Mutating a minibinder against a Cytophagales general stress protein

The target is a general stress protein from Cytophagales: MTPWQPLTQSEQLLDIVRESQEQPVLIFKHSTTCSISAAAKGKIERQWADAGLDNVKIYYLDLLRFRPISQEIAQKFSVQHESPQLLLIQDGECRYDASHMGIRLADVKQAVSG

The starting minibinder is: SNNISFDPEISAAAYELYKEMVRELGFKTRREAREFFEEALEHLREQEGRLNERSRRDMQIVKRILQIIDEQ

Predicted structure:
């Protein structure tokens, strides 16, 4: 149901910047051994169908396997790293981010519309 | 530690977040809920000191939730 795209290579960040020129792109940073992150992931999955984000692409980053990509995201988009974290990329820039237990797709929808 | 007085805004946010997390996770026992938020607090503490006001606010909220659980 949630159309997770795996983010496993640094080169995909160039794809994300390009894609974000034509549709909003989300990046979800997930720590697979962290209960807070598991709760956030489950919330995204339960809320996705009703969130009104049909034209939004969503990437999933495994923080334990791909820590260097997480560091590149923080540098490229000028956003302090947090875990878990959901970033909204539009026109090559991070326009909104949320972290920890504050990740809510309703807030993402508002950010896309603003 | 858990006897700290909190700003009313933090207390309101804590109550709302606790209700949300109970709804989302379906904690079966007070102990299960407490363990989740203790783990959350430890995780947030590891991020503190990076000049992140969000993490500091979230820590206050979680500390208040732990008080709420202990008051039950």
């Amino acid at each position: 149901m949630t159309p997770w795209q795996p983010l496993t290579q640094s080169e995909q960040l160039l794809d994300i910047v390009r894609e974000s020129q034509e549709q909003p792109v989300l990046i979800f940073k997930h720590s697979t051994t962290c209960s807070i992150s598991a709760a956030a992931k489950g919330k995204i999955e339960r809320q996705w169908a009703d969130a009104g984000l049909d034209n939004v692409k969503i990437y999933y980053l495994d923080l334990l396997r791909f820590r260097p990509i997480s560091q590149e995201i923080a540098q490229k988009f000028s956003v302090q790293h947090e875990s878990p974290q959901l970033l909204l990329i539009q026109d090559g820039e991070c326009r909104y981010d949320a972290s920890h237990m504050g990740i809510r797709l309703a807030d993402v929808k508002q950010a896309v519309s603003g | 530690s858990n006897n700290i007085s909190f700003d009313p805004e933090i207390s309101a946010a804590a109550y709302e977040l606790y209700k949300e997390m109970v709804r989302e996770l379906g904690f079966k026992t007070r102990r299960e809920a407490r363990e989740f938020f203790e783990e959350a607090l430890e995780h947030l503490r590891e991020q503190e000191g990076r000049l992140n006001e969000r993490s500091r606010r979230d820590m206050q909220i979680v500390k208040r939730i732990l008080q709420i659980i202990d008051e039950q």

Every structure and binding outcome here is a computed prediction, not a measurement.

Are E24→K and L51→V predicted to reduce the binder's hold on the target? Yes, greatly, and no reliable bound structure emerges. In binder helix 1, E24 lay against target K43 and formed a salt bridge with R46, while loop residue L51 only grazed target Q80. A lysine facing positive charges is the likelier culprit, though the mutations are not separated.

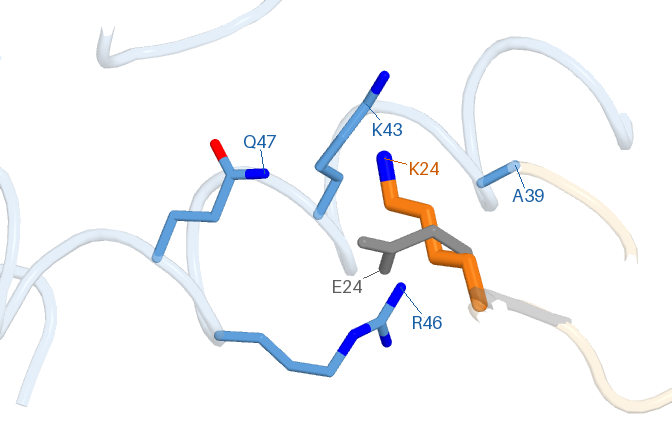
E24→K overlaid on the earlier pose near target A39, K43, R46 and Q47, with the old side chain gray, the new one orange and target residues blue. Dashes in these pictures mark polar contacts in a single prediction; a bond that most other predictions lack is treated as absent in the text.

Do E39→K and L44→A strengthen or weaken the modelled complex? They weaken it, and the binder sits differently. In helix 2, K39 loses the glutamate's hydrogen bonds to target S35, and A44 rests against target S35 where leucine met H100. Either loss could contribute.

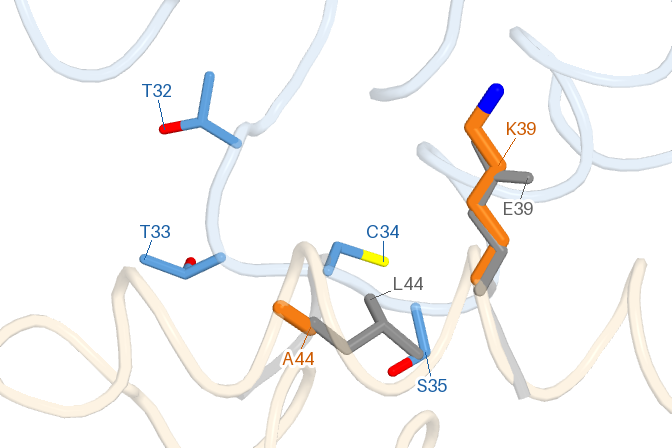
L44→A and E39→K near target T32, T33, C34 and S35, with the old binder overlaid on the new pose.

Is the candidate with A40→V and L44→I predicted to improve on the best design so far? No, it is a large step backward, with no dependable binding arrangement. Binder A40 nestled against target I36 and M101, and binder L44 against target H100. Both replacements branch close to the backbone, which may crowd this patch or strain helix 2.

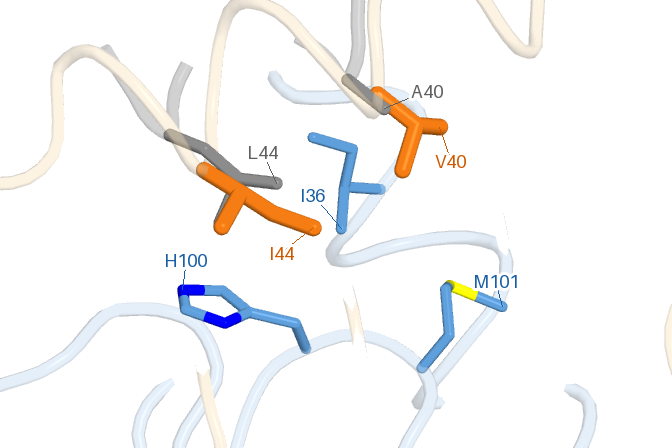
A40→V and L44→I beside target I36, H100 and M101.

Does H43→E reduce the predicted hold? No, the hold becomes firmer, and this is now the best design so far. The helix 2 histidine touched target C34, I36 and S83, hydrogen bonding to the S83 backbone. Glutamate instead lies along target C34, S35 and I36, bonding to the S35 side chain and the backbone of S35 and I36. Backbone NH groups at the start of a helix welcome a negative charge, which plausibly explains the gain.

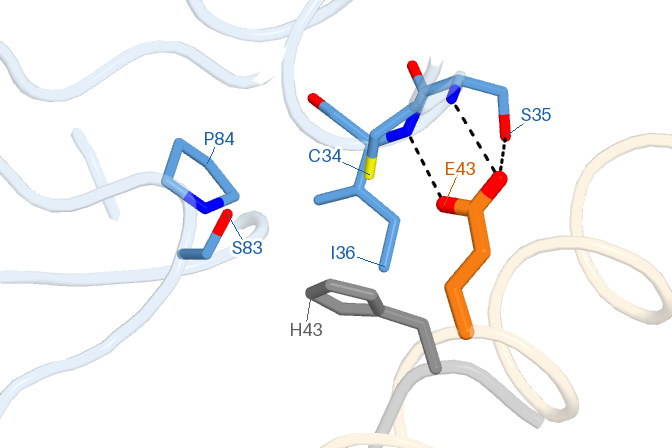
H43→E beside target C34, S35, I36, S83 and P84.

Does E20→L strengthen or weaken the computed complex? It weakens it severely, leaving the binder's placement uncertain. From helix 1, E20 formed salt bridges with target K43 and R104. Leucine cannot pair with either, so this single mutation suggests that the charge matters.

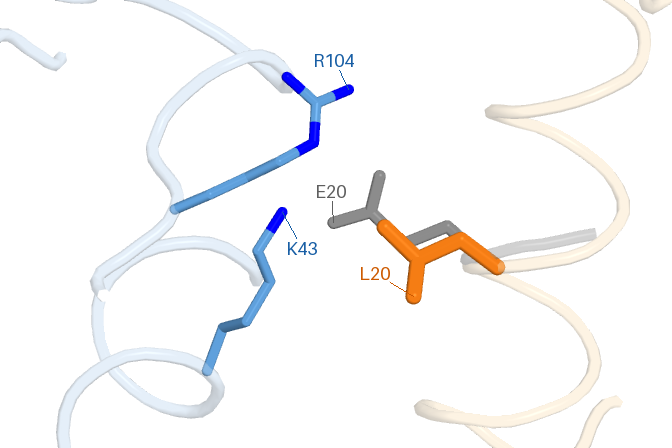
E20→L overlaid on the earlier pose near target K43 and R104.

Are E43→M and V62→M a predicted improvement? No, they are a major setback, with no convincing complex. Methionine cannot reproduce the hydrogen bonds from binder E43 to target S35 and I36. That seems the likelier cause, although helix 3 residue V62, which only brushed target M101, also grows larger.

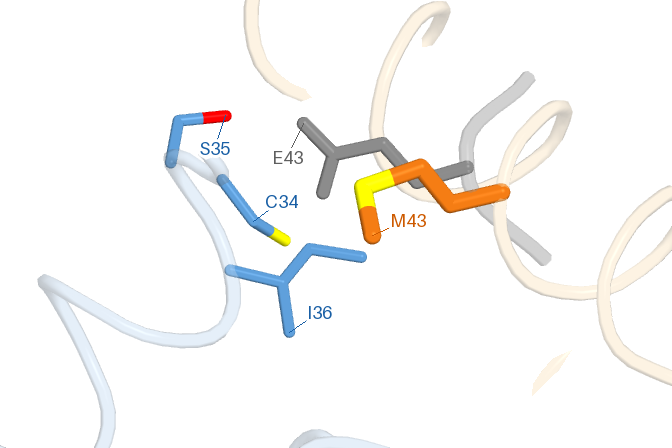
E43→M beside target C34, S35 and I36.

Are M21→Y, F36→W, G49→D and D58→M expected to loosen the binder's grip? No, it tightens, and all four are carried forward. Binder Y21 keeps its contact with target M101 and adds K43, while binder W36 covers target A39 and M101 as phenylalanine did. Binder M58 trades a hydrogen bond to target H100 for contact with M101, and loop residue D49 has no lasting partner. Better burial of target M101 may help, but no single mutation can take the credit.

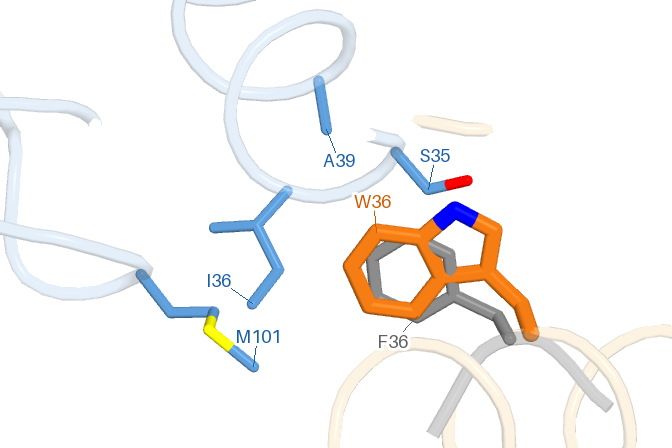
F36→W beside target S35, I36, A39 and M101.

Do A40→L and L44→W strengthen or weaken the predicted complex? They weaken it sharply, and the binder cannot be placed with confidence. Both binder positions already touched target I36, with L44 also meeting target H100. Larger side chains probably do not fit in this closely filled space.

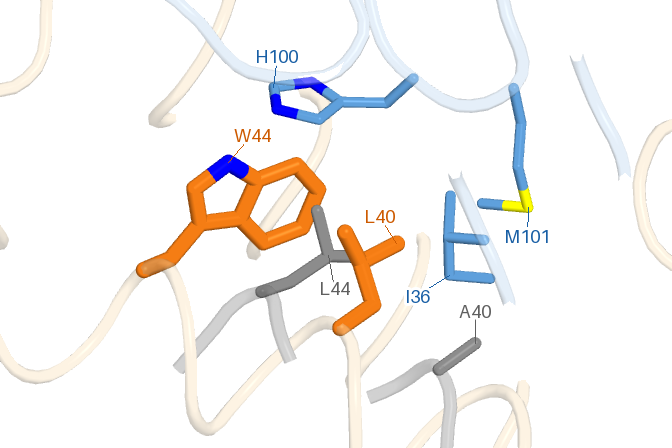
L44→W and A40→L beside target I36, H100 and M101.

Is the candidate with E39→G and Q47→E predicted to beat the best design so far? No, it is roughly equal and is not kept. Binder position 39 loses its hydrogen bond to target S35, and loop position 47 loses those to target H100 and the S83 backbone. These bonds appear dispensable here, perhaps partly because binder E43 already engages target S35.

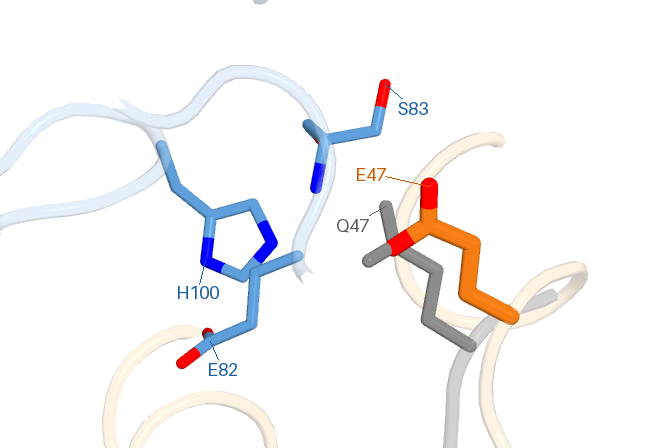
Binder Q47→E beside target E82, S83 and H100.

Do Q47→G and E48→D reduce the modelled hold? No, it grows firmer, making this the best design so far. Binder G47 gives up the glutamine's hydrogen bonds, but its neighbour D49 takes over the same partners, target H100 and the S83 backbone. Binder position 48, previously idle, now forms a salt bridge with target R67 and a hydrogen bond with H81. Glycine's flexibility may let the loop turn both aspartates toward the target.

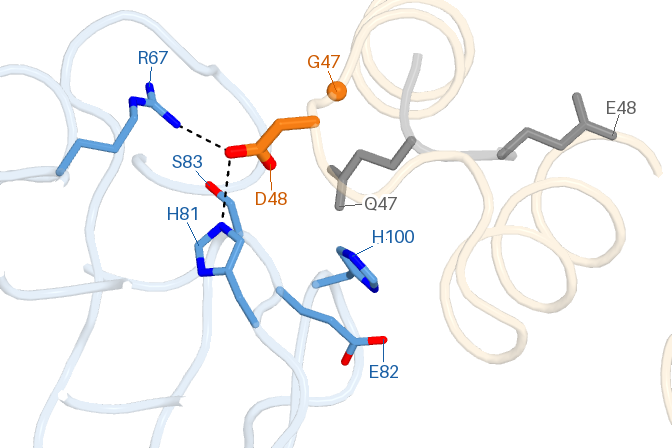
Binder Q47→G and E48→D beside target R67, H81, E82, S83 and H100.

Do the reversions Y21→M, W36→F, D48→E and D49→G strengthen or weaken the computed complex? They weaken it greatly. Binder E48 still reaches target R67 and H81, and binder F36 still covers target A39 and M101. However, binder M21 no longer meets target K43, and binder G49 drops the hydrogen bonds to target S83 and H100. These losses are plausible causes, though their shares are unknown.

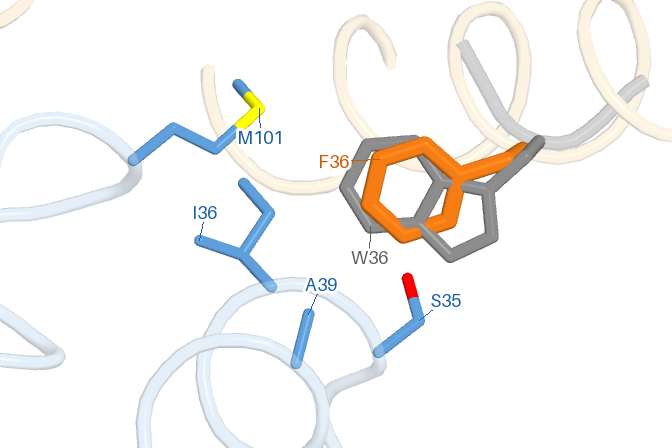
W36→F beside target S35, I36, A39 and M101.

Are E20→N and L44→E expected to improve binding? No, they are a large step backward, and no trustworthy pose is found. Asparagine removes the binder charge that paired with target K43 and R104. Glutamate puts a charge where leucine lay against target I36 and H100, and burying it there is probably costly.

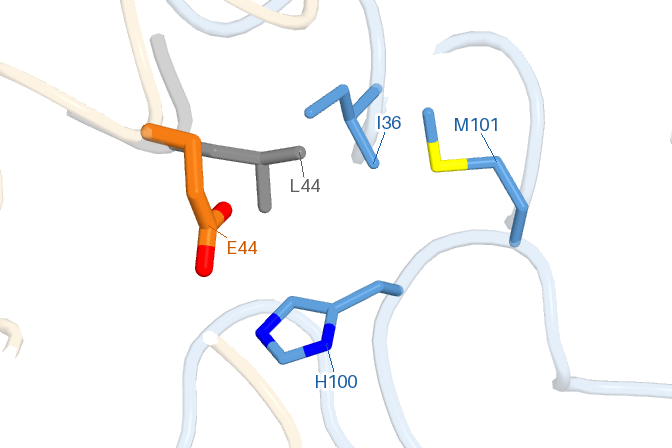
L44→E overlaid on the earlier pose near target I36, H100 and M101.

Are E43→H and D49→G predicted to reduce the hold? Yes, by a wide margin. Binder H43 returns to the backbone of target S83, abandoning the hydrogen bonds to S35 and I36, while binder G49 merely skims target Q80. This agrees with the earlier advantage of glutamate over histidine, and losing the aspartate may add to the damage.

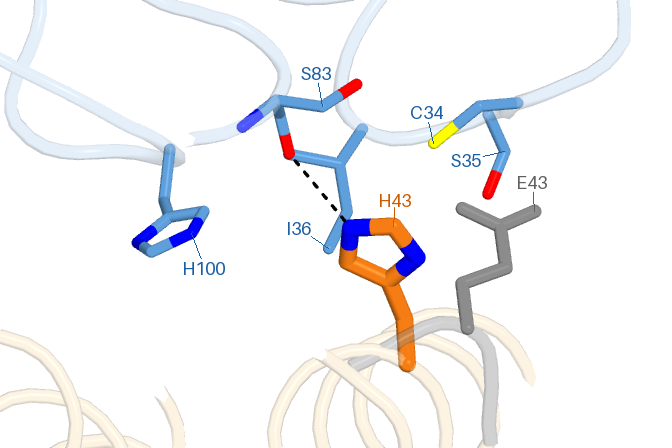
E43→H beside target C34, S35, I36, S83 and H100.

Do L17→Q and L25→F strengthen or weaken the modelled complex? They weaken it greatly, which the local contacts do not readily explain. Binder Q17 still touches target M101 and even hydrogen bonds to its backbone, and binder F25 still meets target A39. Nearby, binder E20, Y21 and E24 lose some contact with target R104, K43 and R46, so helix 1 may sit less well.

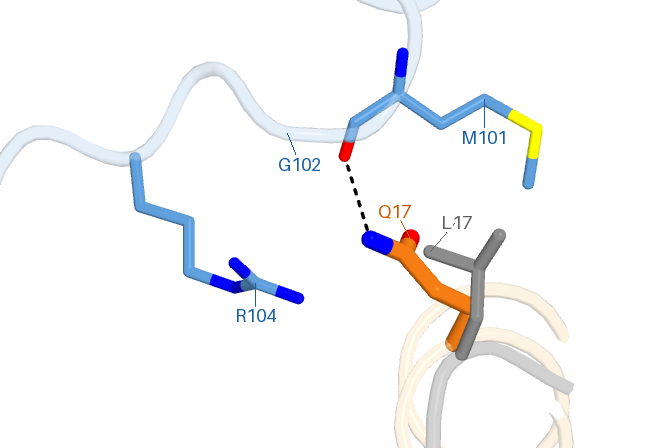
L17→Q beside target M101, G102 and R104.

Is the candidate with E20→D and R54→Q a predicted improvement? No, it is a step backward. The shorter binder D20 keeps the salt bridge to target K43 but loses R104. In helix 3, R54 formed salt bridges with target E82 and D97 and hydrogen bonds with S99 and the D97 backbone, whereas glutamine only rests against E82. Lost charge pairing at either site could be responsible.

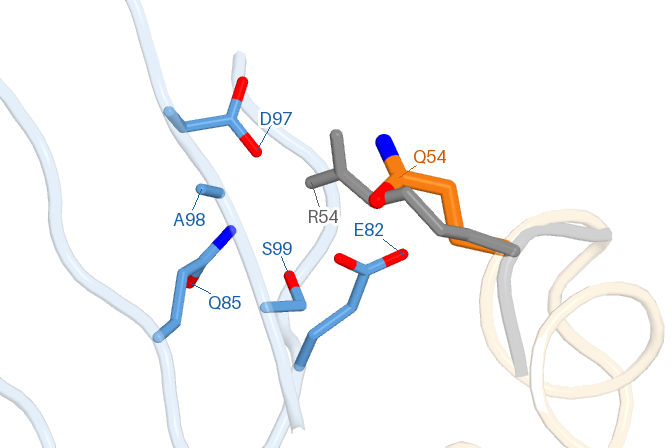
R54→Q beside target E82, Q85, D97, A98 and S99.

Does M58→S reduce the computed hold? No, it is essentially unaffected, and the best design so far keeps methionine. Binder M58 lay against target H100 and M101, whereas serine touches H100 and hydrogen bonds to it. The new bond may offset the lost contact, or this position may simply contribute little.

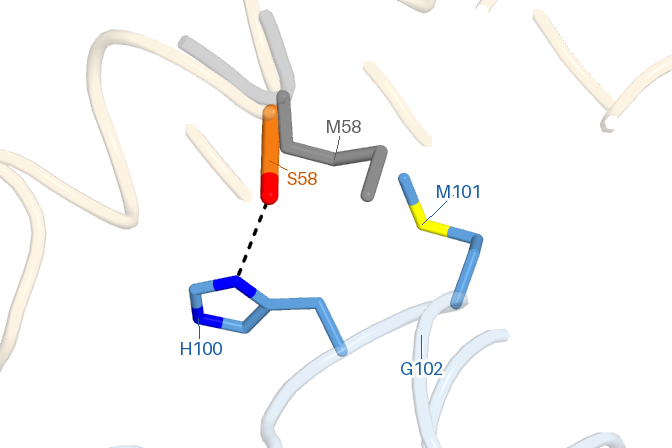
M58→S beside target H100, M101 and G102.

Do E24→K, E39→R, N52→S and S55→G strengthen or weaken the predicted complex? They weaken it severely. Binder K24 loses the bonds to target R46 and Q47. Binder S52 keeps a hydrogen bond to target E82 but loses Q80 and H81, and binder G55 gives up the bond to target H100. Binder position 39 stays marginal. Lysine at 24 again accompanies a large loss, suggesting repulsion, though the missing hydrogen bonds may matter too.

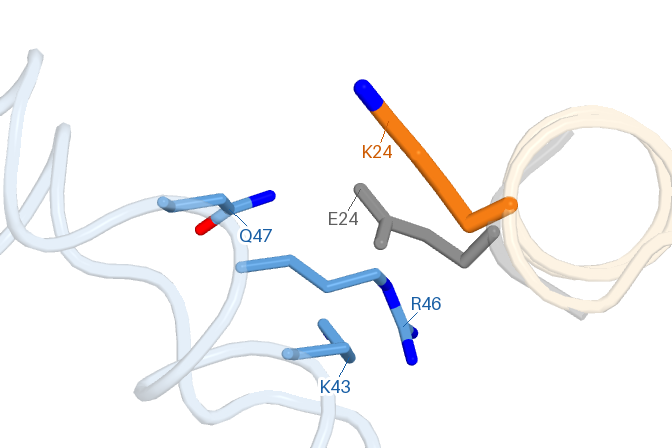
E24→K beside target K43, R46 and Q47.

Are L17→I, K19→A, E24→L and S55→T predicted to improve on the best design so far? No, the candidate is about level and is set aside. Binder I17 still meets target M101, binder position 19 has no steady partner either way, and binder T55 bonds to target E82 while touching H100. Binder L24 loses the salt bridge but lies along target A39, K43 and R46, so nonpolar contact may stand in for charge pairing there.

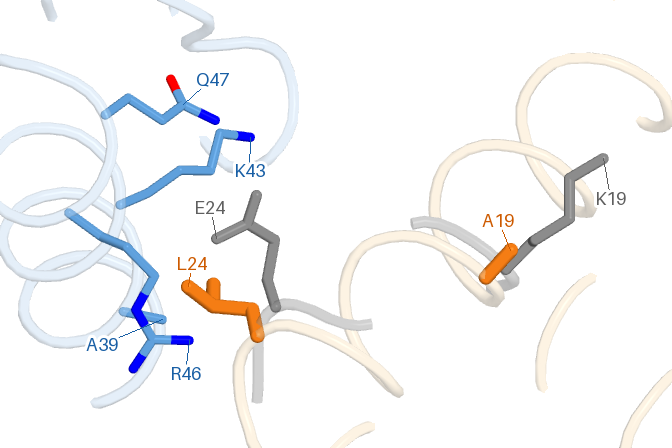
E24→L and K19→A, shown with target A39, K43, R46 and Q47.

Are E20→Y, E24→Q, A40→L and D48→W expected to reduce the hold? Yes, drastically, and the binding arrangement is left in doubt. The binder loses the acids that paired with target K43, R104, R46 and R67, and gains bulk beside target I36. The mutations at binder positions 20 and 40 echo earlier setbacks, but none is isolated here.

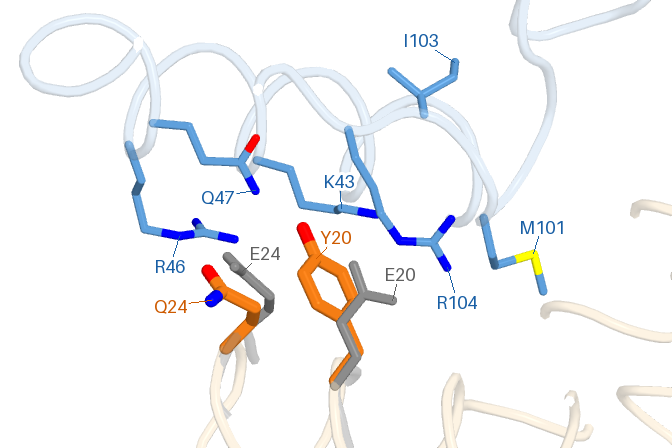
E24→Q and E20→Y overlaid on the earlier pose near target K43, R46, Q47, M101, I103 and R104.

The best design overall carries M21→Y, F36→W, H43→E, Q47→G, E48→D, G49→D and D58→M. It is predicted to bind far better than the starting design, with a confidently modelled interface.

Its sequence is: SNNISFDPEISAAAYELYKEYVRELGFKTRREAREWFEEALEELREGDDRLNERSRRMMQIVKRILQIIDEQ

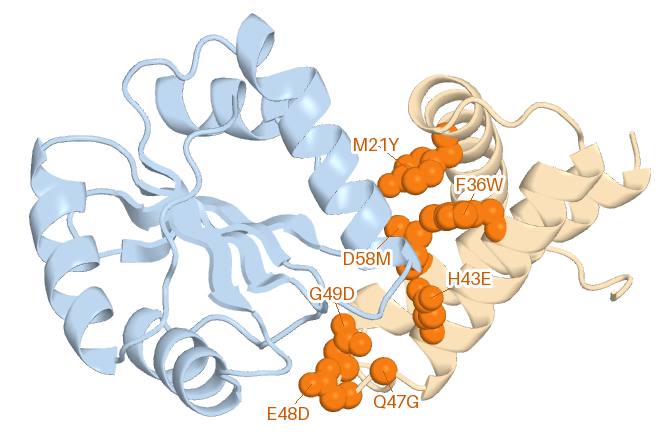
The final complex, with the target pale blue, the binder pale orange and side chains that differ from the start as orange spheres.

The predictions favor a binder that surrounds a nonpolar patch with well-placed charges. The clearest evidence, from single mutations, supports glutamate at binder position 43, bonding to target S35 and I36, and at binder position 20, pairing with target K43 and R104. Combined mutations also support the binder loop of G47, D48 and D49, which reaches target R67, H81, S83 and H100, and binder R54 facing target E82 and D97.

Over target I36, A39, H100 and M101, the predictions favor a small alanine at binder position 40, leucine at 25 and 44, leucine or isoleucine at 17, and large aromatic rings at 21 and 36, although none of these is tested alone. Binder position 58 accepts methionine or serine, position 39 seems to need no side chain, and position 24 appears to tolerate leucine. The modelled results argue against removing the acids at 20, 43 or 49, placing lysine at 24, enlarging 40, or changing the size, shape or charge of 44.